The target is a bacterial ribonuclease P protein from Pseudomonadota, the protein partner of the catalytic RNA that trims precursor tRNAs. The site considered here combines β-strand residues with neighbouring loops and parts of helices. The binder is a 123-residue nanobody.

Target sequence: MGSGSHATKITRSETFGGLLKTRPVAKTDRLMLHALFEDTPPQFGILIPKRLAKRAVDRNTLKRLIRHACQDALGNYQGKFLVRLSKPVCAVGHSDRAAWWTELQQLFNDLSRRVPSQH

Starting nanobody: DVQLVESGGGLVQPGGSLRLSCAASGFTSSIKAEGWFRQAPGKEREFIGGILFGSGPPYYAVSVKGRFTISRDNSKNTLYLQMNSLRPEDTAVYYCAASRGGYSLDETVYDYWGQGTLVTVSS

Here is the predicted structure of the unmutated complex.
């Protein structure tokens, strides 16, 4: 029974450094997902380069949306995951949140279409 | 030295079953995961599924989930792929691979590869 754990955020950069060297397992227009399946409860990292999202308020808004999406989607997986912003963004206001949430759902749907979670 | 040798490939009718074996030699405690890939003519190599050495259930690509089963016999150091309900689109060379880390859809994660075994699904 591989019933889900709550996915936890990895805050140490060296923990997901190896994930950046792998090809993404899923992607959308602006986001990429890297994964390494391991015998661990699900853990995730978030990478939003300053050159792609220059204002700290925008980076913090994206991190919060991504964290909630990871917690929602990764509970039935094992291993390490990294969500990375891959294209420039100008601003992330309240009116943008629904579109980002939709794109995050697309990202994790792309993962599940290739490698469904354990059930 | 780590070596992987696939066997069990052959010709099978649609709807049939086939079991592939991947005999490993030279495994050390550094090997953590194994996977199955396949490559159909003219296509890129495709991840089928993976398994962690020791524990944890396998993950499967959606194209084979419910039809293929990955298992391991630790006493024989052999990985298996049980393929049921075979379809013509399952025709491919099947490869096993081993990793010193976890496994992934990305073939570059794997450190060791077998030479492959051909499966043909045709009437």
């Amino acid at each position: 029974m591989g019933s889900g754990s709550h996915a936890t955020k990895i805050t140490r950069s060296e923990t997901f450094g190896g994930l950046l060297k792998t090809r993404p397992v899923a992607k959308t227009d602006r986001l990429m997902l890297h994964a390494l399946f391991e015998d661990t409860p699900p853990q995730f990292g978030i990478l939003i380069p300053k050159r792609l999202a220059k204002r700290a308020v925008d980076r913090n808004t994206l991190k919060r949306l991504i964290r909630h999406a990871c917690q929602d989607a990764l509970g039935n997986y094992q291993g390490k995951f990294l969500v990375r912003l891959s294209k420039p963004v100008c601003a992330v206001g309240h009116s943008d949140r629904a579109a980002w949430w939709t794109e995050l759902q697309q990202l994790f749907n792309d993962l599940s279409r290739r490698v469904p979670s354990q059930h | 030295d780590v070596q992987l040798v696939e066997s069990g490939g052959g010709l099978v009718q649609p709807g049939g079953s086939l079991r592939l074996s991947c005999a490993a030699s030279g495994f050390t405690s550094s090997i953590k995961a194994e996977g199955w890939f396949r490559q159909a003519p003219g296509k890129e190599r495709e991840f089928i599924g993976g398994i962690l050495f020791g524990s944890g259930p396998p993950y499967y690509a959606v194209s084979v989930k419910g039809r293929f089963t990955i298992s391991r016999d630790n006493s024989k150091n052999t990985l298996y792929l049980q393929m049921n309900s075979l379809r013509p689109e399952d025709t491919a060379v099947y490869y096993c691979a081993a990793s010193r880390g976890g496994y992934s859809l990305d073939e570059t994660v794997y450190d060791y590869w077998g030479q492959g075994t051909l499966v043909t699904v045709s009437s």

Numbering runs sequentially along each chain, not by an antibody scheme. All structures and binding outcomes here are computed predictions, not measurements. Each design is made from the best one so far, called the parent, and compared with it.

## Design 1: S55K

Ser55, in the binder's CDR2 loop, becomes lysine. The starting nanobody cannot be placed reliably on the target, so its contacts are unknown. Against the parent, S55K likely ties on predicted binding and is not kept. Lys55 rests against target Asp39 and forms a salt bridge, which may only repay the cost of taking water away from both charges.

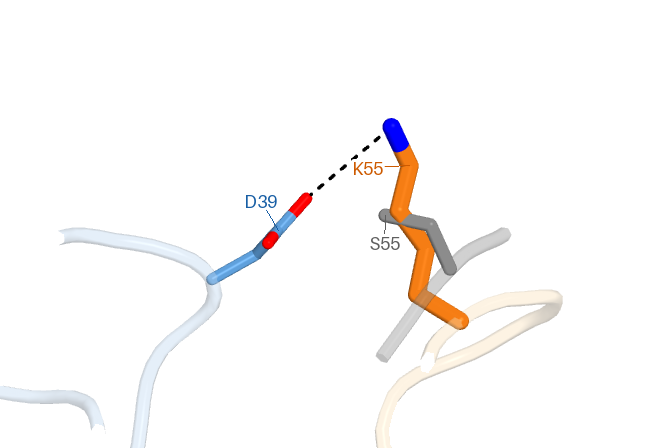
S55K beside target Asp39, with the old side chain in gray, the new one in orange and target residues in blue. Dashes in these pictures mark polar contacts in a single prediction; the description keeps to bonds found in a majority of the models.

## Design 2: Y59F/G102A

Tyr59 in CDR2 loses its hydroxyl, and Gly102 in CDR3 gains a methyl group. Neither has known partners. The variant is predicted to reduce affinity and is dropped. Its placement stays uncertain, so contacts cannot explain the loss.

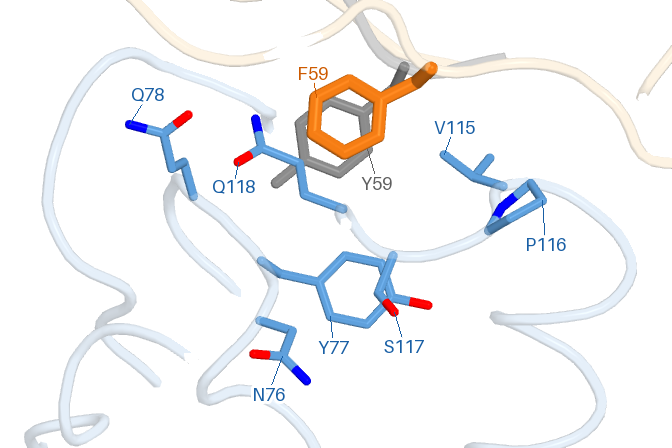
Y59F near target Tyr77, Gln78, Val115 and Gln118.

## Design 3: Y59F/D106P

Y59F now comes with proline in place of CDR3 Asp106, removing a charge and restricting the backbone. Per the model, the pair probably lowers affinity, and the parent stays. No dependable pose emerges. Y59F is common to two losses but has not been tested alone.

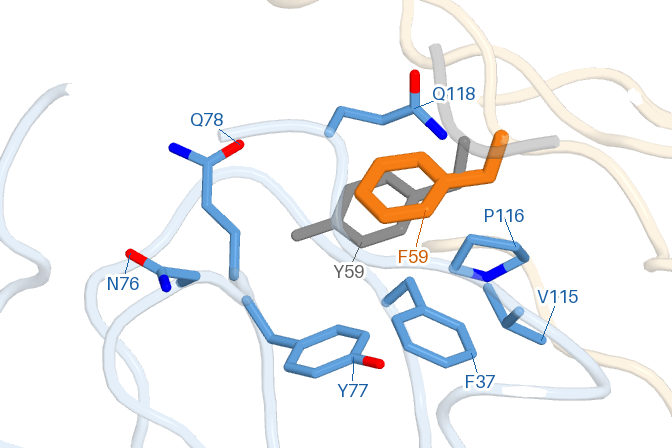
Y59F near target Phe37, Gln78 and Val115.

## Design 4: L52K/Y103I

Leu52 in CDR2 becomes a charged lysine, and Tyr103 in CDR3 a β-branched isoleucine. With these substitutions, the binder is expected to bind less avidly, so both are discarded. The complex is too uncertain to show why.

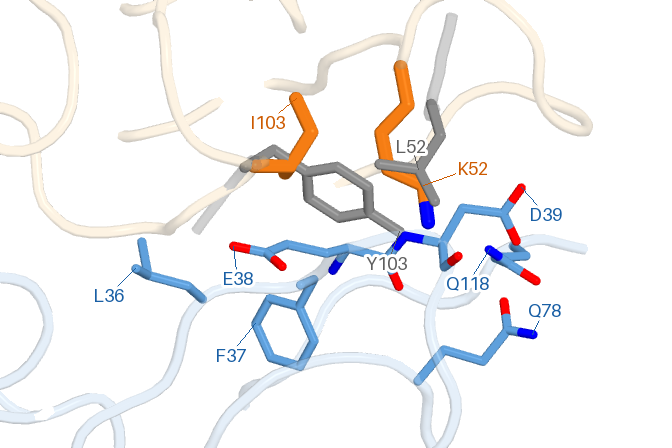
L52K/Y103I near target Leu36, Phe37, Glu38 and Asp39.

## Design 5: Y59R/G102K

Long, positive side chains replace the binder's aromatic Tyr59 and flexible Gly102. This design likely loses to the parent on predicted binding and is set aside. Extra positive charge at these positions does not settle the pose.

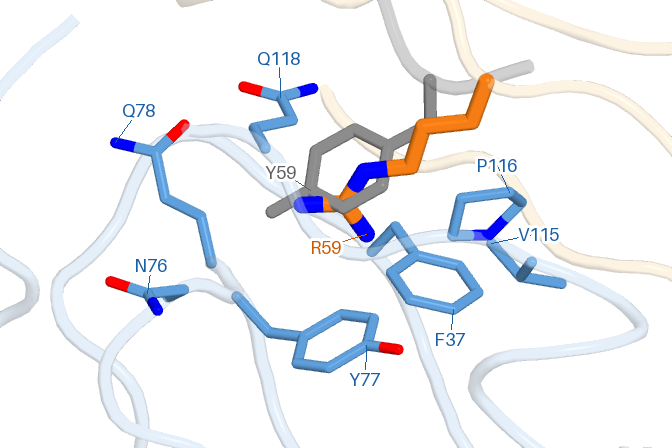
Y59R near target Phe37, Tyr77, Gln78 and Val115.

## Design 6: P57S/S104Y

Serine replaces the rigid Pro57 in CDR2, while Ser104 in CDR3 grows into tyrosine. In the modelled complex this is an affinity-reducing change, and it is not carried forward. Without a trustworthy placement, the cause remains open.

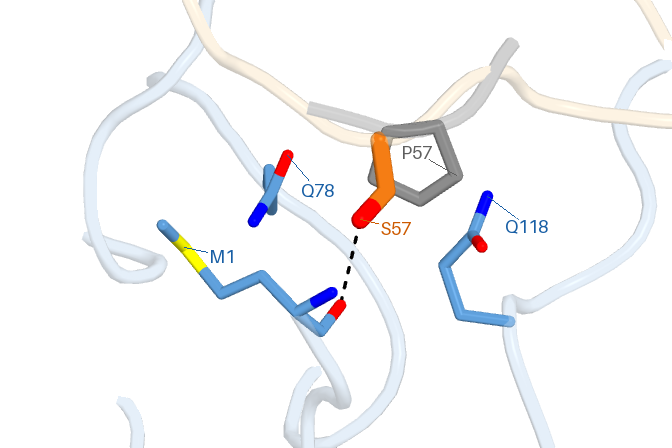
P57S near target Met1, Gln78 and Gln118.

## Design 7: L52I/Y103W/L105D

The binder's Leu52 becomes its isomer isoleucine, Tyr103 a larger tryptophan, and CDR3 Leu105 an acidic aspartate. The model suggests that the trio lowers affinity, so the parent stands. There are again no reliable contacts to interpret.

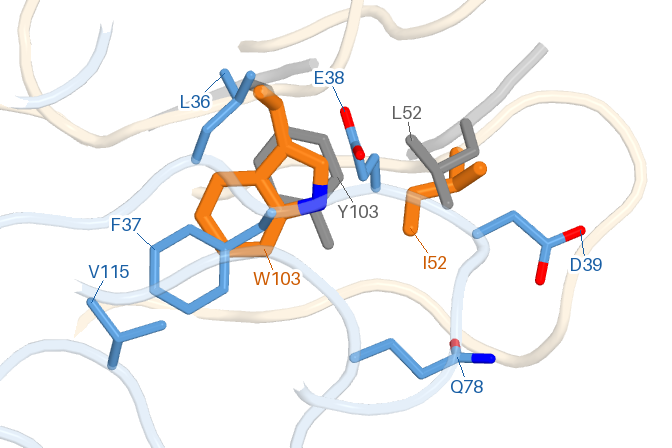
L52I and Y103W near target Leu36, Phe37, Glu38 and Asp39.

## Design 8: L52N/G102R

Polar asparagine replaces the binder's Leu52, and arginine replaces Gly102. The prediction is that this nanobody may well bind less avidly, and it is dropped. Lost hydrophobic surface or lost loop flexibility could be responsible, but the pose is too doubtful to tell.

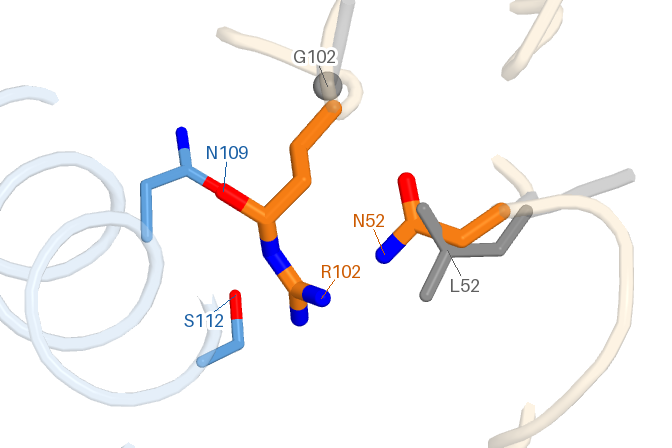
L52N/G102R with target Asn109 and Ser112, the old binder laid onto the new pose.

## Design 9: Y103L

The binder's Tyr103, whose partners are unknown, becomes the smaller, aliphatic leucine. Against the parent, Y103L likely wins on predicted binding, and this design becomes the parent.

The nanobody now has a defined pose. Leu103 lies against target Phe37, and their backbones hydrogen-bond as neighbouring β-strands do. Because the substitution is alone, it earns the credit. Leucine may fit where a bulky ring keeps the backbones apart. The similar isoleucine appeared in a losing design, but it branches differently and came with L52K.

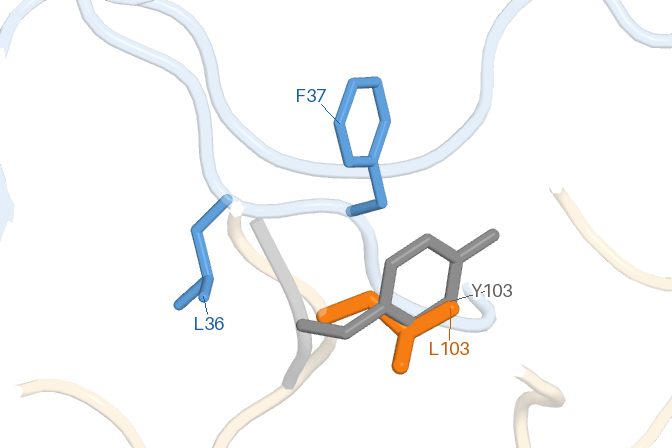
Y103L beside target Leu36 and Phe37.

## Design 10: P57K/G101Y

Pro57, which contacts target Gln118 and hydrogen-bonds to it through its own backbone, becomes lysine. CDR3 Gly101, which only grazes target Glu38, becomes tyrosine. The variant is computed to enhance affinity, and both substitutions are kept.

Lys57 makes little contact with Gln118, while Tyr101 packs against target Leu36. Elsewhere, the backbone of binder Pro58 now bonds to Gln118, and binder Leu52 and Gly54 engage target Asp39, by packing and by a backbone hydrogen bond respectively. The gain could come from covering Leu36, from CDR2 resettling, or from both.

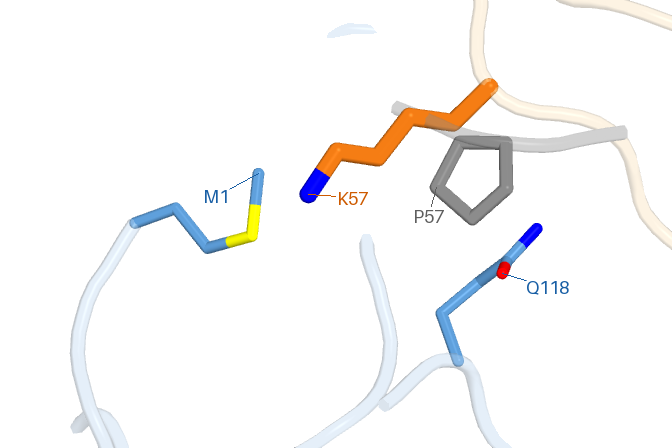
P57K near target Met1 and Gln118.

## Design 11: L52H/Y59H/D106Y

Histidines replace Leu52 and Tyr59, and tyrosine replaces Asp106. In the parent, Leu52 lies across target Phe37, Glu38 and Asp39. Tyr59 contacts target Phe37, Val115 and Gln118 and hydrogen-bonds to the Gln78 backbone. Asp106 sits against target Thr22 and Arg23, bonding to the latter's backbone.

Per the model, these substitutions probably lower affinity sharply, and none is kept. The defined pose disappears, plausibly because three well-connected residues change at once.

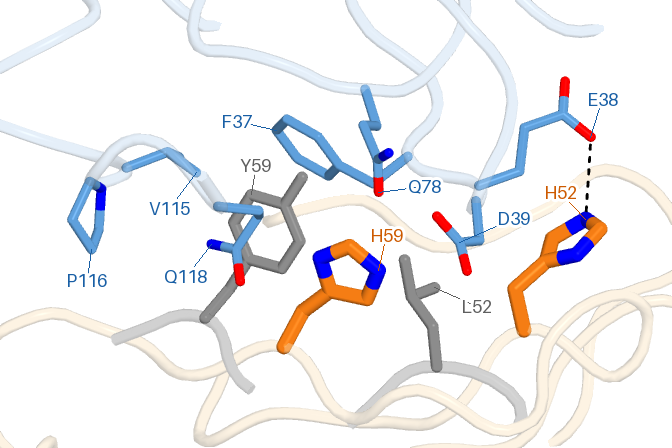
L52H and Y59H near target Phe37, Asp39, Gln78 and Val115.

## Design 12: L52F/Y101T/L103D

Leu52, on target residues Phe37 to Asp39, becomes phenylalanine. Tyr101, on target Leu36, becomes threonine, and Leu103, paired with Phe37, becomes aspartate. The binder is expected to bind far less avidly, so the parent remains.

Phe52 keeps leucine's partners and adds target Gln78, and Thr101 still meets Leu36. Asp103 retains the backbone bond but no longer packs against Phe37, and binder Tyr59 loses its bond to the Gln78 backbone. A carboxylate beside an aromatic ring is a likely culprit, though this design does not isolate it.

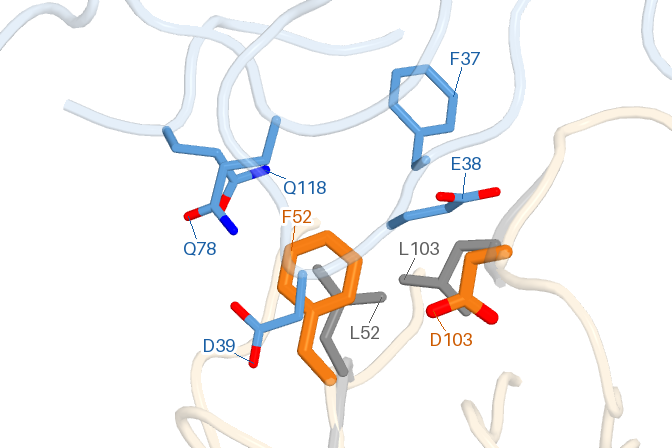
L52F and L103D near target Phe37, Glu38, Asp39 and Gln78.

## Design 13: K57D/D106E/V109Y

Lys57, which brushes target Gln118, reverses its charge. Asp106, against target Thr22 and bonded to the Arg23 backbone, lengthens to glutamate. CDR3 Val109, in light contact with target Thr22 and Leu36, becomes tyrosine. The design likely loses heavily on predicted binding and is discarded.

Yet the new contacts look attractive. Glu106 stays on Thr22 and forms a salt bridge with Arg23. Tyr109 packs against Thr22 and Leu36 and bonds to the backbone of target Gly18, while binder Ser55 bonds to target Gln78. Losing aspartate's bond to the Arg23 backbone, or adding negative charge at 57, may be costly, but the contacts do not readily explain so large a drop.

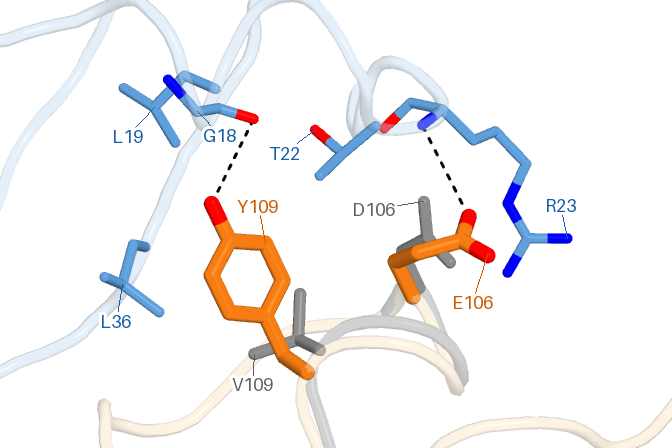
D106E and V109Y near target Gly18, Thr22, Arg23 and Leu36.

## Design 14: Y59L/G102V

Leucine replaces Tyr59, which touches target Phe37, Val115 and Gln118 and bonds to the Gln78 backbone. Valine replaces Gly102, which skims target Leu36 and Phe37. This is a predicted affinity-reducing change and is not retained.

Leu59 keeps Phe37 and Val115 but gives up Gln118 and the hydrogen bond. Val102 meets target Leu36 and Glu38, while its neighbours Tyr101 and Leu103 lose their packing against Leu36 and Phe37. A side chain at 102 may push those neighbours away, although the changes at 59 could matter as much.

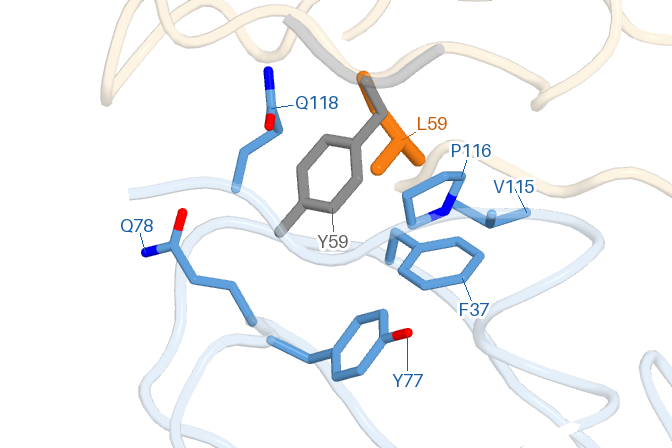
Y59L near target Phe37, Gln78, Val115 and Gln118.

## Design 15: P58T/Y101K

CDR2 Pro58, whose backbone bonds to target Gln118, becomes threonine, and Tyr101, on target Leu36, becomes lysine. According to the model, the pair probably boosts affinity, giving a new parent.

Thr58 only brushes Gln118, and Lys101 still packs against Leu36, presumably through its hydrocarbon stem. These contacts do not explain the gain, but they suggest that position 101 needs no ring.

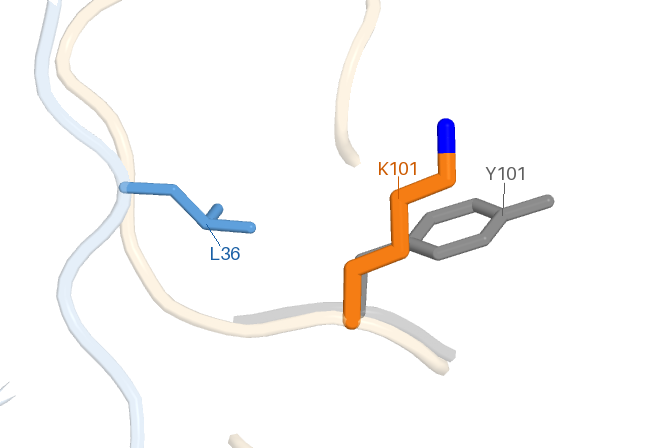
Y101K beside target Leu36.

## Design 16: L52F/G54R/T108R

Leu52, across target Phe37 to Asp39, becomes phenylalanine. Arginines replace CDR2 Gly54, whose backbone bonds to Asp39, and CDR3 Thr108, which has no consistent partner. With these substitutions, the binder is predicted to bind more avidly, and all three are kept.

Phe52 covers the same stretch, Arg54 forms a salt bridge with Asp39, and Arg108 bonds to the backbone of target Lys21. Binder Tyr59 gains packing against target Gln118, while hydrogen bonds from Lys57 to the target's Asn76 backbone and from the Leu105 backbone to target Arg23 are lost. The arginines' contacts plausibly outweigh those losses, though no substitution can be credited separately. Phe52 is at least tolerated, which suggests it was not the main problem in design 12.

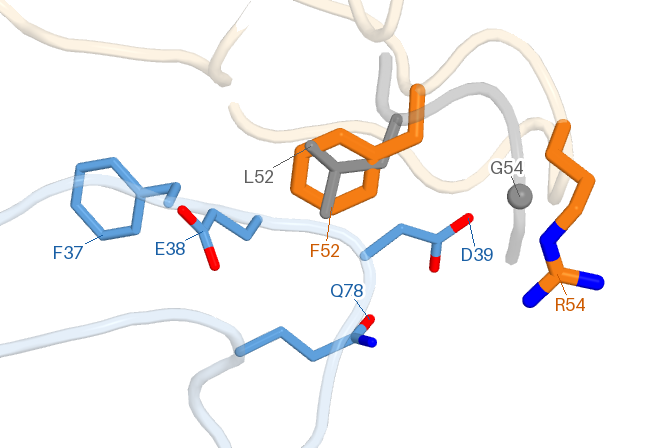
L52F and G54R near target Phe37, Glu38, Asp39 and Gln78.

## The resulting binder

Design 16 is the best overall. It carries L52F/G54R/P57K/P58T/G101K/Y103L/T108R, has a confidently modelled interface, and far exceeds the start in predicted binding.

Final sequence: DVQLVESGGGLVQPGGSLRLSCAASGFTSSIKAEGWFRQAPGKEREFIGGIFFRSGKTYYAVSVKGRFTISRDNSKNTLYLQMNSLRPEDTAVYYCAASRKGLSLDERVYDYWGQGTLVTVSS

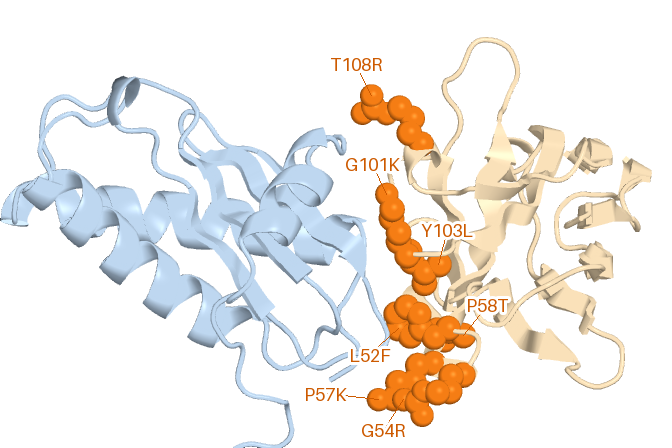
The whole final complex, with the target in pale blue, the binder in pale orange and side chains that differ from the start as orange spheres.

## What this target wants

The predictions favor hydrophobic packing around target Phe37. The clearest evidence is for leucine at binder position 103, which combines that packing with backbone pairing. Phenylalanine or leucine suits 52, and tyrosine at 59 both packs and bonds to the target's Gln78 backbone. Position 101 appears to need a side chain that can lie on target Leu36, as lysine does, with glycine beside it at 102.

Around this core, the favored design sets Arg54 and Ser55 against target Asp39, Asp106 and Glu107 against target Arg23, and Arg108 against the target's Lys21 backbone. Lys57 and the Thr58 backbone bond to target Gln78 and Gln118 respectively. Leu105 packs against target Val25, Arg114 and Val115, and framework Val62 and Lys65 extend the interface around target Pro116.

The predictions argue against replacing binder Tyr59, Gly102 or Asp106, and against introducing aspartate at 57, 103 or 105. Every design that does so fares worse, although always alongside other substitutions. Nor does a new salt bridge guarantee better predicted binding, so the safer additions are those that leave the packing around target Phe37 and the hydrogen bonds of binder Tyr59, Leu103 and Asp106 intact.